A lysine on one of the target's helices stood out in this binding site, a positive charge set among leucines and tyrosines. The target was a response regulator from Eubacteriales, or possibly one domain of it, and the binder was an antibody Fv. All structures and binding outcomes here were predicted computationally, and none came from an assay.

Target sequence: MNILVIDNDPAELERLTACLQEKGADVKVTAFTDPLLAVKYGYNNPVDVVYAKTDMRGLGGEDVARLLRNIHPDIRIELQDT

Starting Fv: VH: EVQLVESGGGLVQPGRSLRLSCAASGFTISNYAMHWARQVPGKGLEWVSGINAEIGHTEYADSVKGRFAMSRDNAKNSLYLEMNSLRTEDTALYYCAKEIGSIDSEEYGGMDVWGQGTTVTVSS VL: DIQMTQSPSSLSASVGDRVTITCRASQSVYSSLSWYQQKPGKAPKLLINSASTLQSGVPPWFSGSGSGTDFTLTISSLQPEDFATYYCQQDLAFPYTFGQGTKVEIK

Predicted structure:
């Protein structure tokens, strides 16, 4: 399972990443503080699930979801609030 | 040295087909998004199509969608553009280009390597 | 589709002049904007990606700025080798789109 995690706050990003990696040995977590880098990564790599903060600098979680669904129509999006 | 070389251009009649090739050297083509762009002499650049790195998803400009098909052959490290139902407005110099941003890149966007192009002329 | 509009379409300038080319997107492209230089008979050359990141080997008198919808390419002191056509391109979303180009000519 390929998981993409996006949060401008590095501490929150690290915490969520660690939590998600404990879900199983077959989980690969890739983390970004920059949502635009995350979208570009998702354009070029397998992604099954995205955990993204709803409000982020520049590009919010709903915009990430919209952009990534164009490439990954079956992607699961988990928007995170404060 | 990183290099892209296009080939397969020529003179064809409207309604016919042509296949363009782009041979890459100095990098692994499947690690990068790759693109075709075209330019009518004396005119601006037009993005034609793109293929994503590992996923291999293709997208097309509206002007060519349904007529052109982009693909790659990783074993030959080559990119292809199958052009069907050609029209006079498809006449242009065709470039292939490599986008920045491999799987592990901290950079994104921009086409940093271009070929010299291959000319396609569609004329009766 | 996201449309990119460059201004001006052409300009004449002297060596040493400060040249400013603008590019406007029909909707926000955030920082996902590249600038290219093209000389007659040659392939385009990437100057700037991510709105402001200067590519290796590009002269330091080029700079890019802007985000969202409004972007600027600045040539702080125009050199003889800088007479060319310049294009912006958005790479936020497919289909990628170029601006129509800005031709910079010697006065």

Residues were numbered sequentially along each chain, not by an antibody scheme. At the start, that lysine, target K40, formed a salt bridge with light-chain D91, while heavy-chain Y108 lay against it and target L36 and L37. Heavy-chain CDR-H2 met target Y43, N44 and N45, and light-chain Y30 reached target G58, L59 and D63. The starting design served as the first running best.

## Mutant 1: light-chain Y30Q

With light-chain Y30Q, in CDR-L1, predicted affinity fell sharply. The tyrosine had rested on target G58 and L59 and hydrogen-bonded to target D63, whereas the mutant had no reliable bound pose. Glutamine can form hydrogen bonds but lacks a broad, flat face, so the missing ring may have mattered.

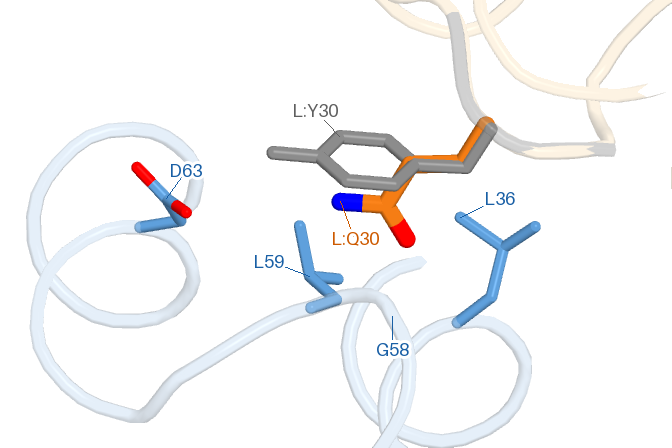
Light-chain Y30Q is overlaid on the earlier pose, with the old side chain in gray, the new one in orange and target L36, G58, L59 and D63 in blue. Throughout, dashed lines are the polar contacts of just the one model drawn; a bond that most other predictions lack is treated as absent in the text.

## Mutant 2: light-chain Y30R + Y96F

Light-chain Y30R + Y96F reduced predicted binding. The arginine still touched target G58 but gave up L59 and D63. In CDR-L3, light-chain Y96 had only grazed target K40, and the phenylalanine settled against target Y43.

CDR-H2 contacts shifted too. Heavy-chain H57 gained a hydrogen bond to the target N70 backbone, but heavy-chain E54 lost its backbone bond with target N44, and heavy-chain I55 came off target N44 and H72. Either mutation could have been responsible.

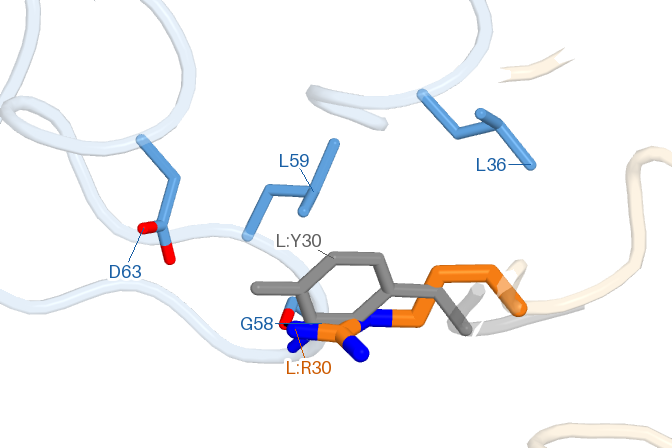
Light-chain Y30R is shown with target L36, G58, L59 and D63.

## Mutant 3: light-chain Y30L + Y96N

The predicted effect of light-chain Y30L + Y96N was strongly negative. The leucine contacted target L36 in place of G58, L59 and D63, and the asparagine made no stable contact where the tyrosine had brushed target K40. Leucine has neither a ring nor a polar group, a plausible handicap here, although its effect was not isolated.

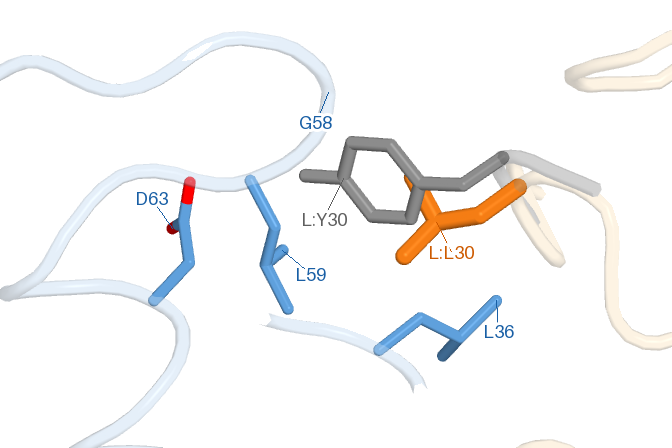
Light-chain Y30L appears beside target L36, G58, L59 and D63.

## Mutant 4: heavy-chain A33H + N52L

Heavy-chain A33H + N52L was expected to reduce affinity greatly. Heavy-chain A33, in CDR-H1, had sat just within reach of target N44. Heavy-chain N52, in CDR-H2, had leaned on target Y43 and hydrogen-bonded to its backbone. The mutant could not be placed with confidence, so crowding by histidine and loss of the polar amide both remained guesses.

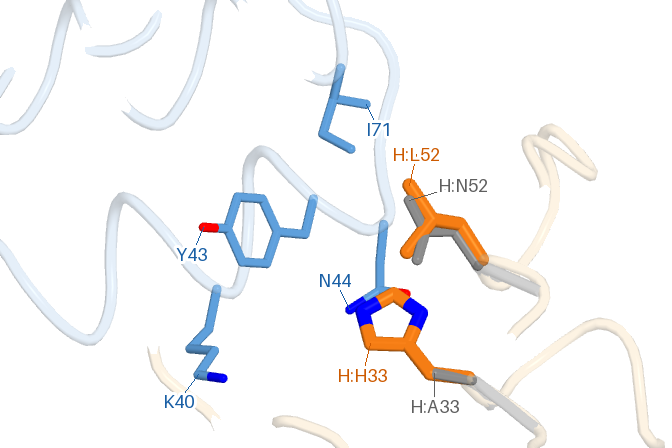
Heavy-chain A33H + N52L is superimposed on the earlier pose near target K40, Y43, N44 and I71.

## Mutant 5: light-chain Y30M

Predicted binding was much reduced by light-chain Y30M. No dependable pose emerged to show what replaced the tyrosine's contacts with target G58, L59 and D63. The result suggested that a flexible hydrophobic side chain could not stand in for a ring carrying a polar group.

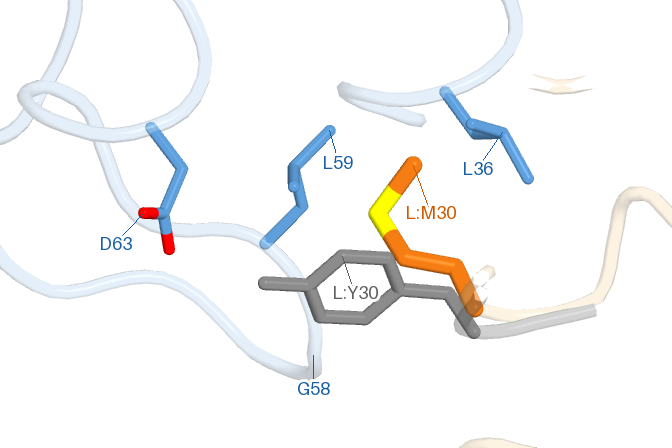
Light-chain Y30M is laid onto the earlier pose with target L36, G58, L59 and D63.

## Mutant 6: heavy-chain A33H + Y108K

Predicted affinity fell steeply with heavy-chain A33H + Y108K. The CDR-H3 tyrosine had covered target L36, L37 and K40, while the alanine had barely reached target N44. The new pose was uncertain. A lysine would seem poorly suited to two leucines and another positive charge, but heavy-chain A33H, shared with mutant 4, could also have explained both results.

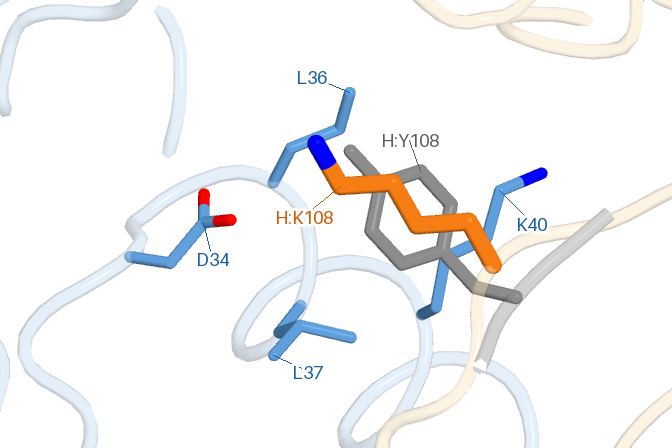
Heavy-chain Y108K is overlaid on the earlier pose beside target D34, L36, L37 and K40.

## Mutant 7: light-chain S31D + D91Y

Light-chain S31D + D91Y had a large negative predicted effect. The CDR-L1 serine had only skimmed target L36, but the CDR-L3 aspartate had held target K40 through both a salt bridge and a backbone hydrogen bond. Replacing a small acid with a bulky neutral ring looked the likelier cause, though no trustworthy pose or single mutant confirmed it.

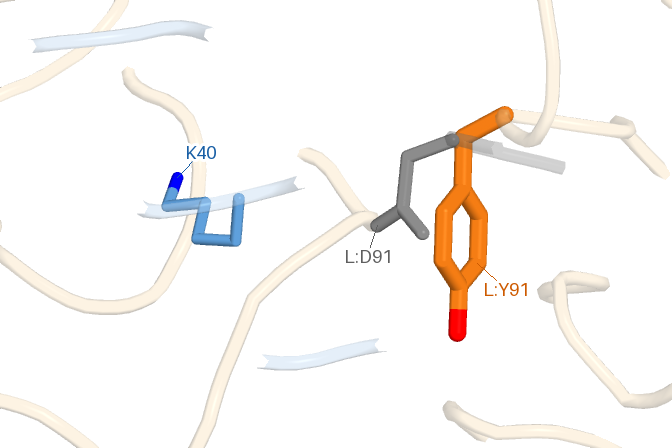
Light-chain D91Y is shown with target K40.

## Mutant 8: heavy-chain A53H + light-chain S31L

For heavy-chain A53H + light-chain S31L, predicted affinity fell far below that of the running best. The alanine had fitted against target N44 and bonded to it through its own backbone, while the serine had hardly touched target L36. Both replacements were larger, and histidine may have obstructed the close approach of CDR-H2, but the modelled complex was too uncertain to tell.

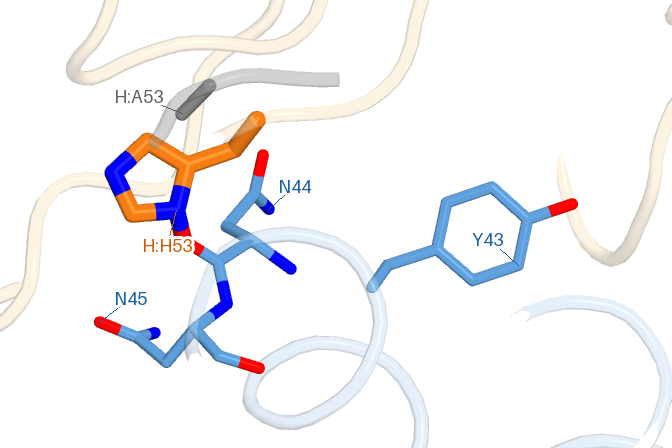
Heavy-chain A53H appears with target Y43, N44 and N45.

## Mutant 9: light-chain D91S

Light-chain D91S was expected to reduce affinity. The serine kept the backbone hydrogen bond to target K40 but could not form the salt bridge. With no other mutation involved, this was the clearest evidence that a negative charge helped at this position.

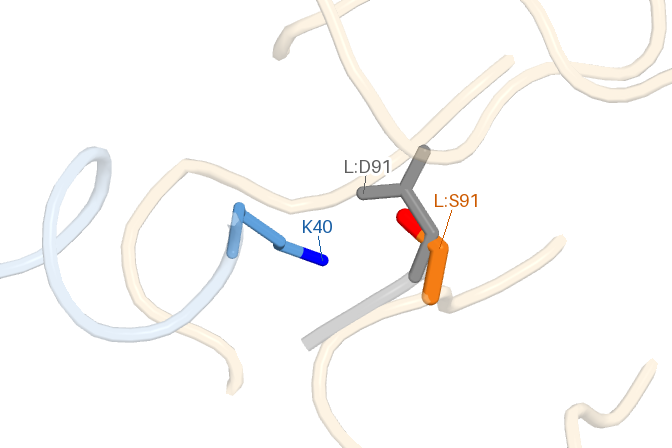
Light-chain D91S is drawn next to target K40.

## Mutant 10: heavy-chain E106V + light-chain D91N

Predicted binding was reduced with heavy-chain E106V + light-chain D91N. In CDR-H3, the valine packed against target L37, which the glutamate had only brushed, and elsewhere heavy-chain I55 traded target H72 for P46. Like the serine before it, the asparagine kept the backbone bond to target K40 without the salt bridge. The lost charge was a reasonable explanation, leaving the valine's own effect unknown.

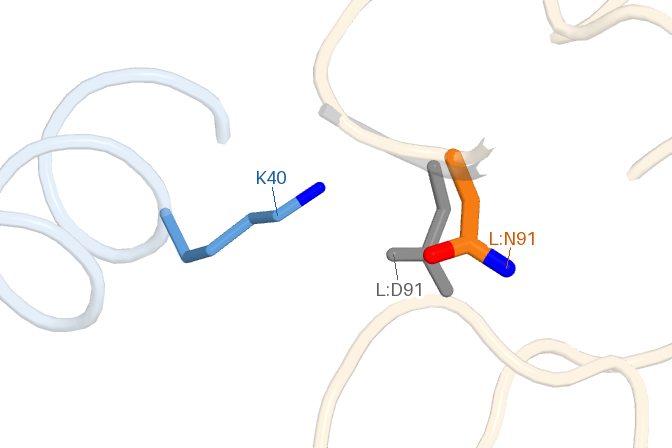
Light-chain D91N is shown beside target K40.

## Mutant 11: heavy-chain E107D + light-chain Y30R

Heavy-chain E107D + light-chain Y30R greatly reduced predicted binding. The CDR-H3 glutamate had made marginal contact with target L37, while the tyrosine had engaged target G58, L59 and D63. No convincing pose was found. Losing the ring fitted the earlier pattern, though the shorter acid may have contributed. The starting design remained the running best.

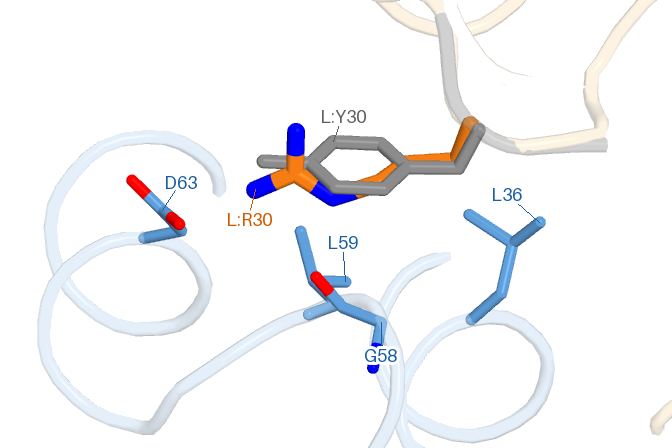
Light-chain Y30R is superimposed on the earlier pose with target L36, G58, L59 and D63.

## Mutant 12: heavy-chain E106P

With heavy-chain E106P, predicted affinity rose. Where the glutamate had grazed target L37, the proline nestled against target F32 and Y41. Proline's nonpolar ring suits aromatic faces, and its restricted backbone may also have steadied CDR-H3.

The gain came even though heavy-chain E54 lost its backbone bond with target N44 and light-chain D91 lost its salt bridge with target K40, so that bridge appeared helpful without being indispensable. This mutant became the running best.

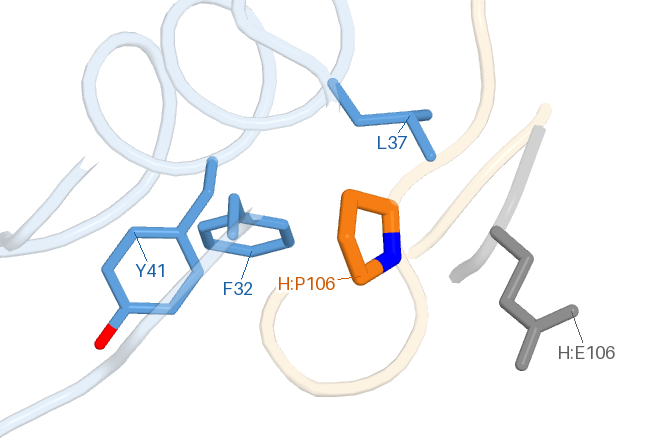
Heavy-chain E106P is shown with target F32, L37 and Y41, with the old binder laid onto the new pose.

## Mutant 13: heavy-chain I103M + light-chain S32A

Heavy-chain I103M + light-chain S32A improved predicted binding. In the running best, the CDR-H3 isoleucine had contacted target N44 and made a backbone hydrogen bond to target N45. Methionine kept both and also packed against N45. In CDR-L1, alanine firmed up the serine's glancing contact with target L36.

A more flexible reach at one position and a less polar surface facing leucine at the other could each have helped. Both mutations were carried forward.

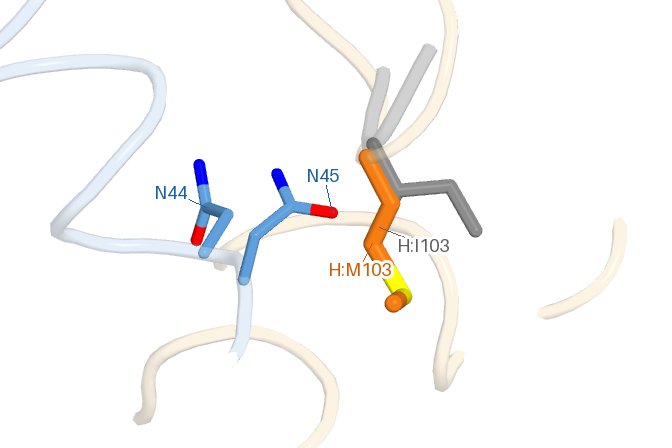
Heavy-chain I103M appears beside target N44 and N45.

## Mutant 14: light-chain S31N + F94L

Predicted binding was essentially unchanged by light-chain S31N + F94L. The asparagine, like the serine, scarcely met target L36. In CDR-L3, leucine preserved the phenylalanine's contact with target Y43, and nearby light-chain L92 picked up target L59. An aliphatic side chain seemed adequate at light-chain position 94, at least in this pairing, but neither mutation was kept.

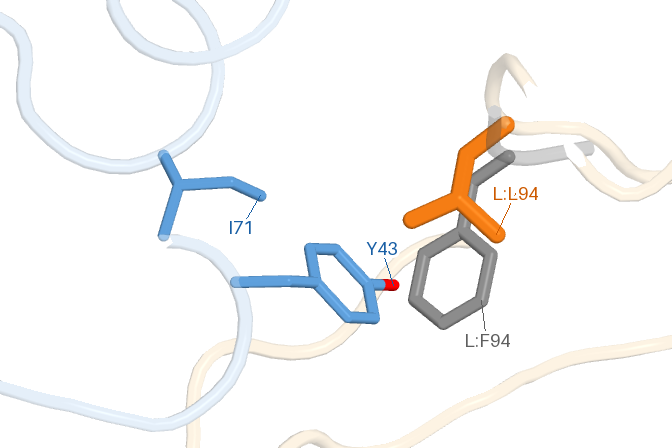
Light-chain F94L is drawn with target Y43 and I71.

## Mutant 15: light-chain Y30H

Light-chain Y30H left predicted affinity about level. Histidine retained the packing against target G58 and L59, and it hydrogen-bonded to the G58 backbone where the tyrosine had bonded to target D63. Although the earlier substitutions were made in a different background, the contrast suggested that a polar aromatic ring mattered more than the particular bond to D63. The running best kept its tyrosine.

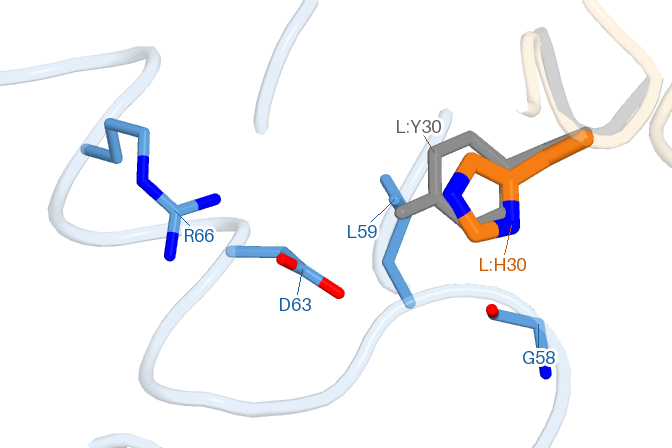
Light-chain Y30H is shown with target G58, L59, D63 and R66.

## Mutant 16: light-chain F94W

The predicted effect of light-chain F94W was roughly neutral. The phenylalanine had rested on target Y43, yet the tryptophan made no lasting target contact. The contacts did not explain why this cost nothing apparent, unless that packing had contributed little. The mutation was dropped.

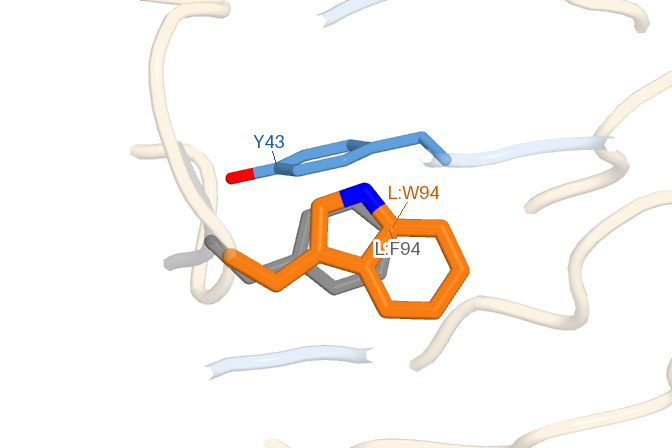
Light-chain F94W appears next to target Y43.

## Mutant 17: heavy-chain N52S + E54N

Heavy-chain N52S + E54N was expected to enhance affinity. The serine preserved the hydrogen bond to the target Y43 backbone and added packing against target N44. The new asparagine hydrogen-bonded to target N45, whereas the glutamate had only skirted target N44 and P46.

Heavy-chain I55 gained a backbone-to-backbone bond with target N44 and contact with P46, and light-chain L92 reached target L59, although heavy-chain M103 no longer packed against target N45. Smaller, neutral polar side chains may have let CDR-H2 sit closer where the target helix ran into a loop. Neither mutation was tested alone, and both were kept.

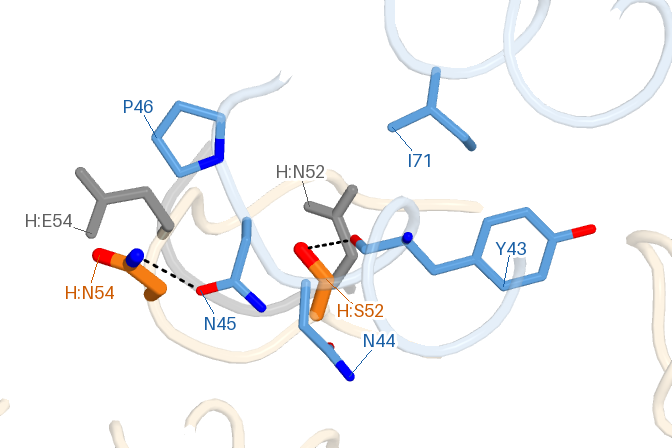
Heavy-chain N52S + E54N is shown with target Y43, N44, N45, P46 and I71.

## The resulting design

Mutant 17 was the overall best, carrying heavy-chain N52S + E54N + I103M + E106P and light-chain S32A. Its predicted binding was greatly improved over the start, and its interface was modelled with confidence.

Final Fv: VH: EVQLVESGGGLVQPGRSLRLSCAASGFTISNYAMHWARQVPGKGLEWVSGISANIGHTEYADSVKGRFAMSRDNAKNSLYLEMNSLRTEDTALYYCAKEIGSMDSPEYGGMDVWGQGTTVTVSS VL: DIQMTQSPSSLSASVGDRVTITCRASQSVYSALSWYQQKPGKAPKLLINSASTLQSGVPPWFSGSGSGTDFTLTISSLQPEDFATYYCQQDLAFPYTFGQGTKVEIK

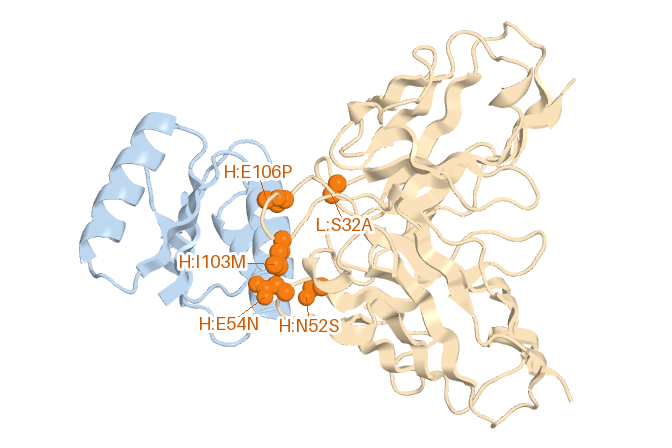
The final complex is shown with the target in pale blue, the binder in pale orange and the side chains that differ from the start as orange spheres.

## What the predictions favored

Around target K40, the predictions favored acidic and polar partners. In the final model, light-chain D91 again formed its salt bridge, joined by one from heavy-chain E99 and a hydrogen bond from light-chain Y96. At target G58 and L59, they favored an aromatic ring able to hydrogen-bond, either tyrosine or histidine, at light-chain position 30.

The target's nonpolar surface suited heavy-chain P106 against F32 and Y41, the only gain traced to a single mutation. Heavy-chain Y108 covered target L36 and L37 while bonding to D34, and light-chain A32 also met target L36. Light-chain L92 lay against target L59 and L67, whereas light-chain position 94 tolerated other large hydrophobic residues.

Along target Y43 to P46, the preferred arrangement was a compact CDR-H2, with serine and asparagine at heavy-chain positions 52 and 54 and backbone hydrogen bonds from heavy-chain A53 and I55, supported by the backbone of heavy-chain M103.

The predictions argued most directly against nonaromatic residues at light-chain position 30 and against removing the acid at light-chain position 91. Histidine at heavy-chain 33 or 53, leucine at heavy-chain 52 and lysine at heavy-chain 108 also looked worth avoiding, though that evidence came only from paired mutations.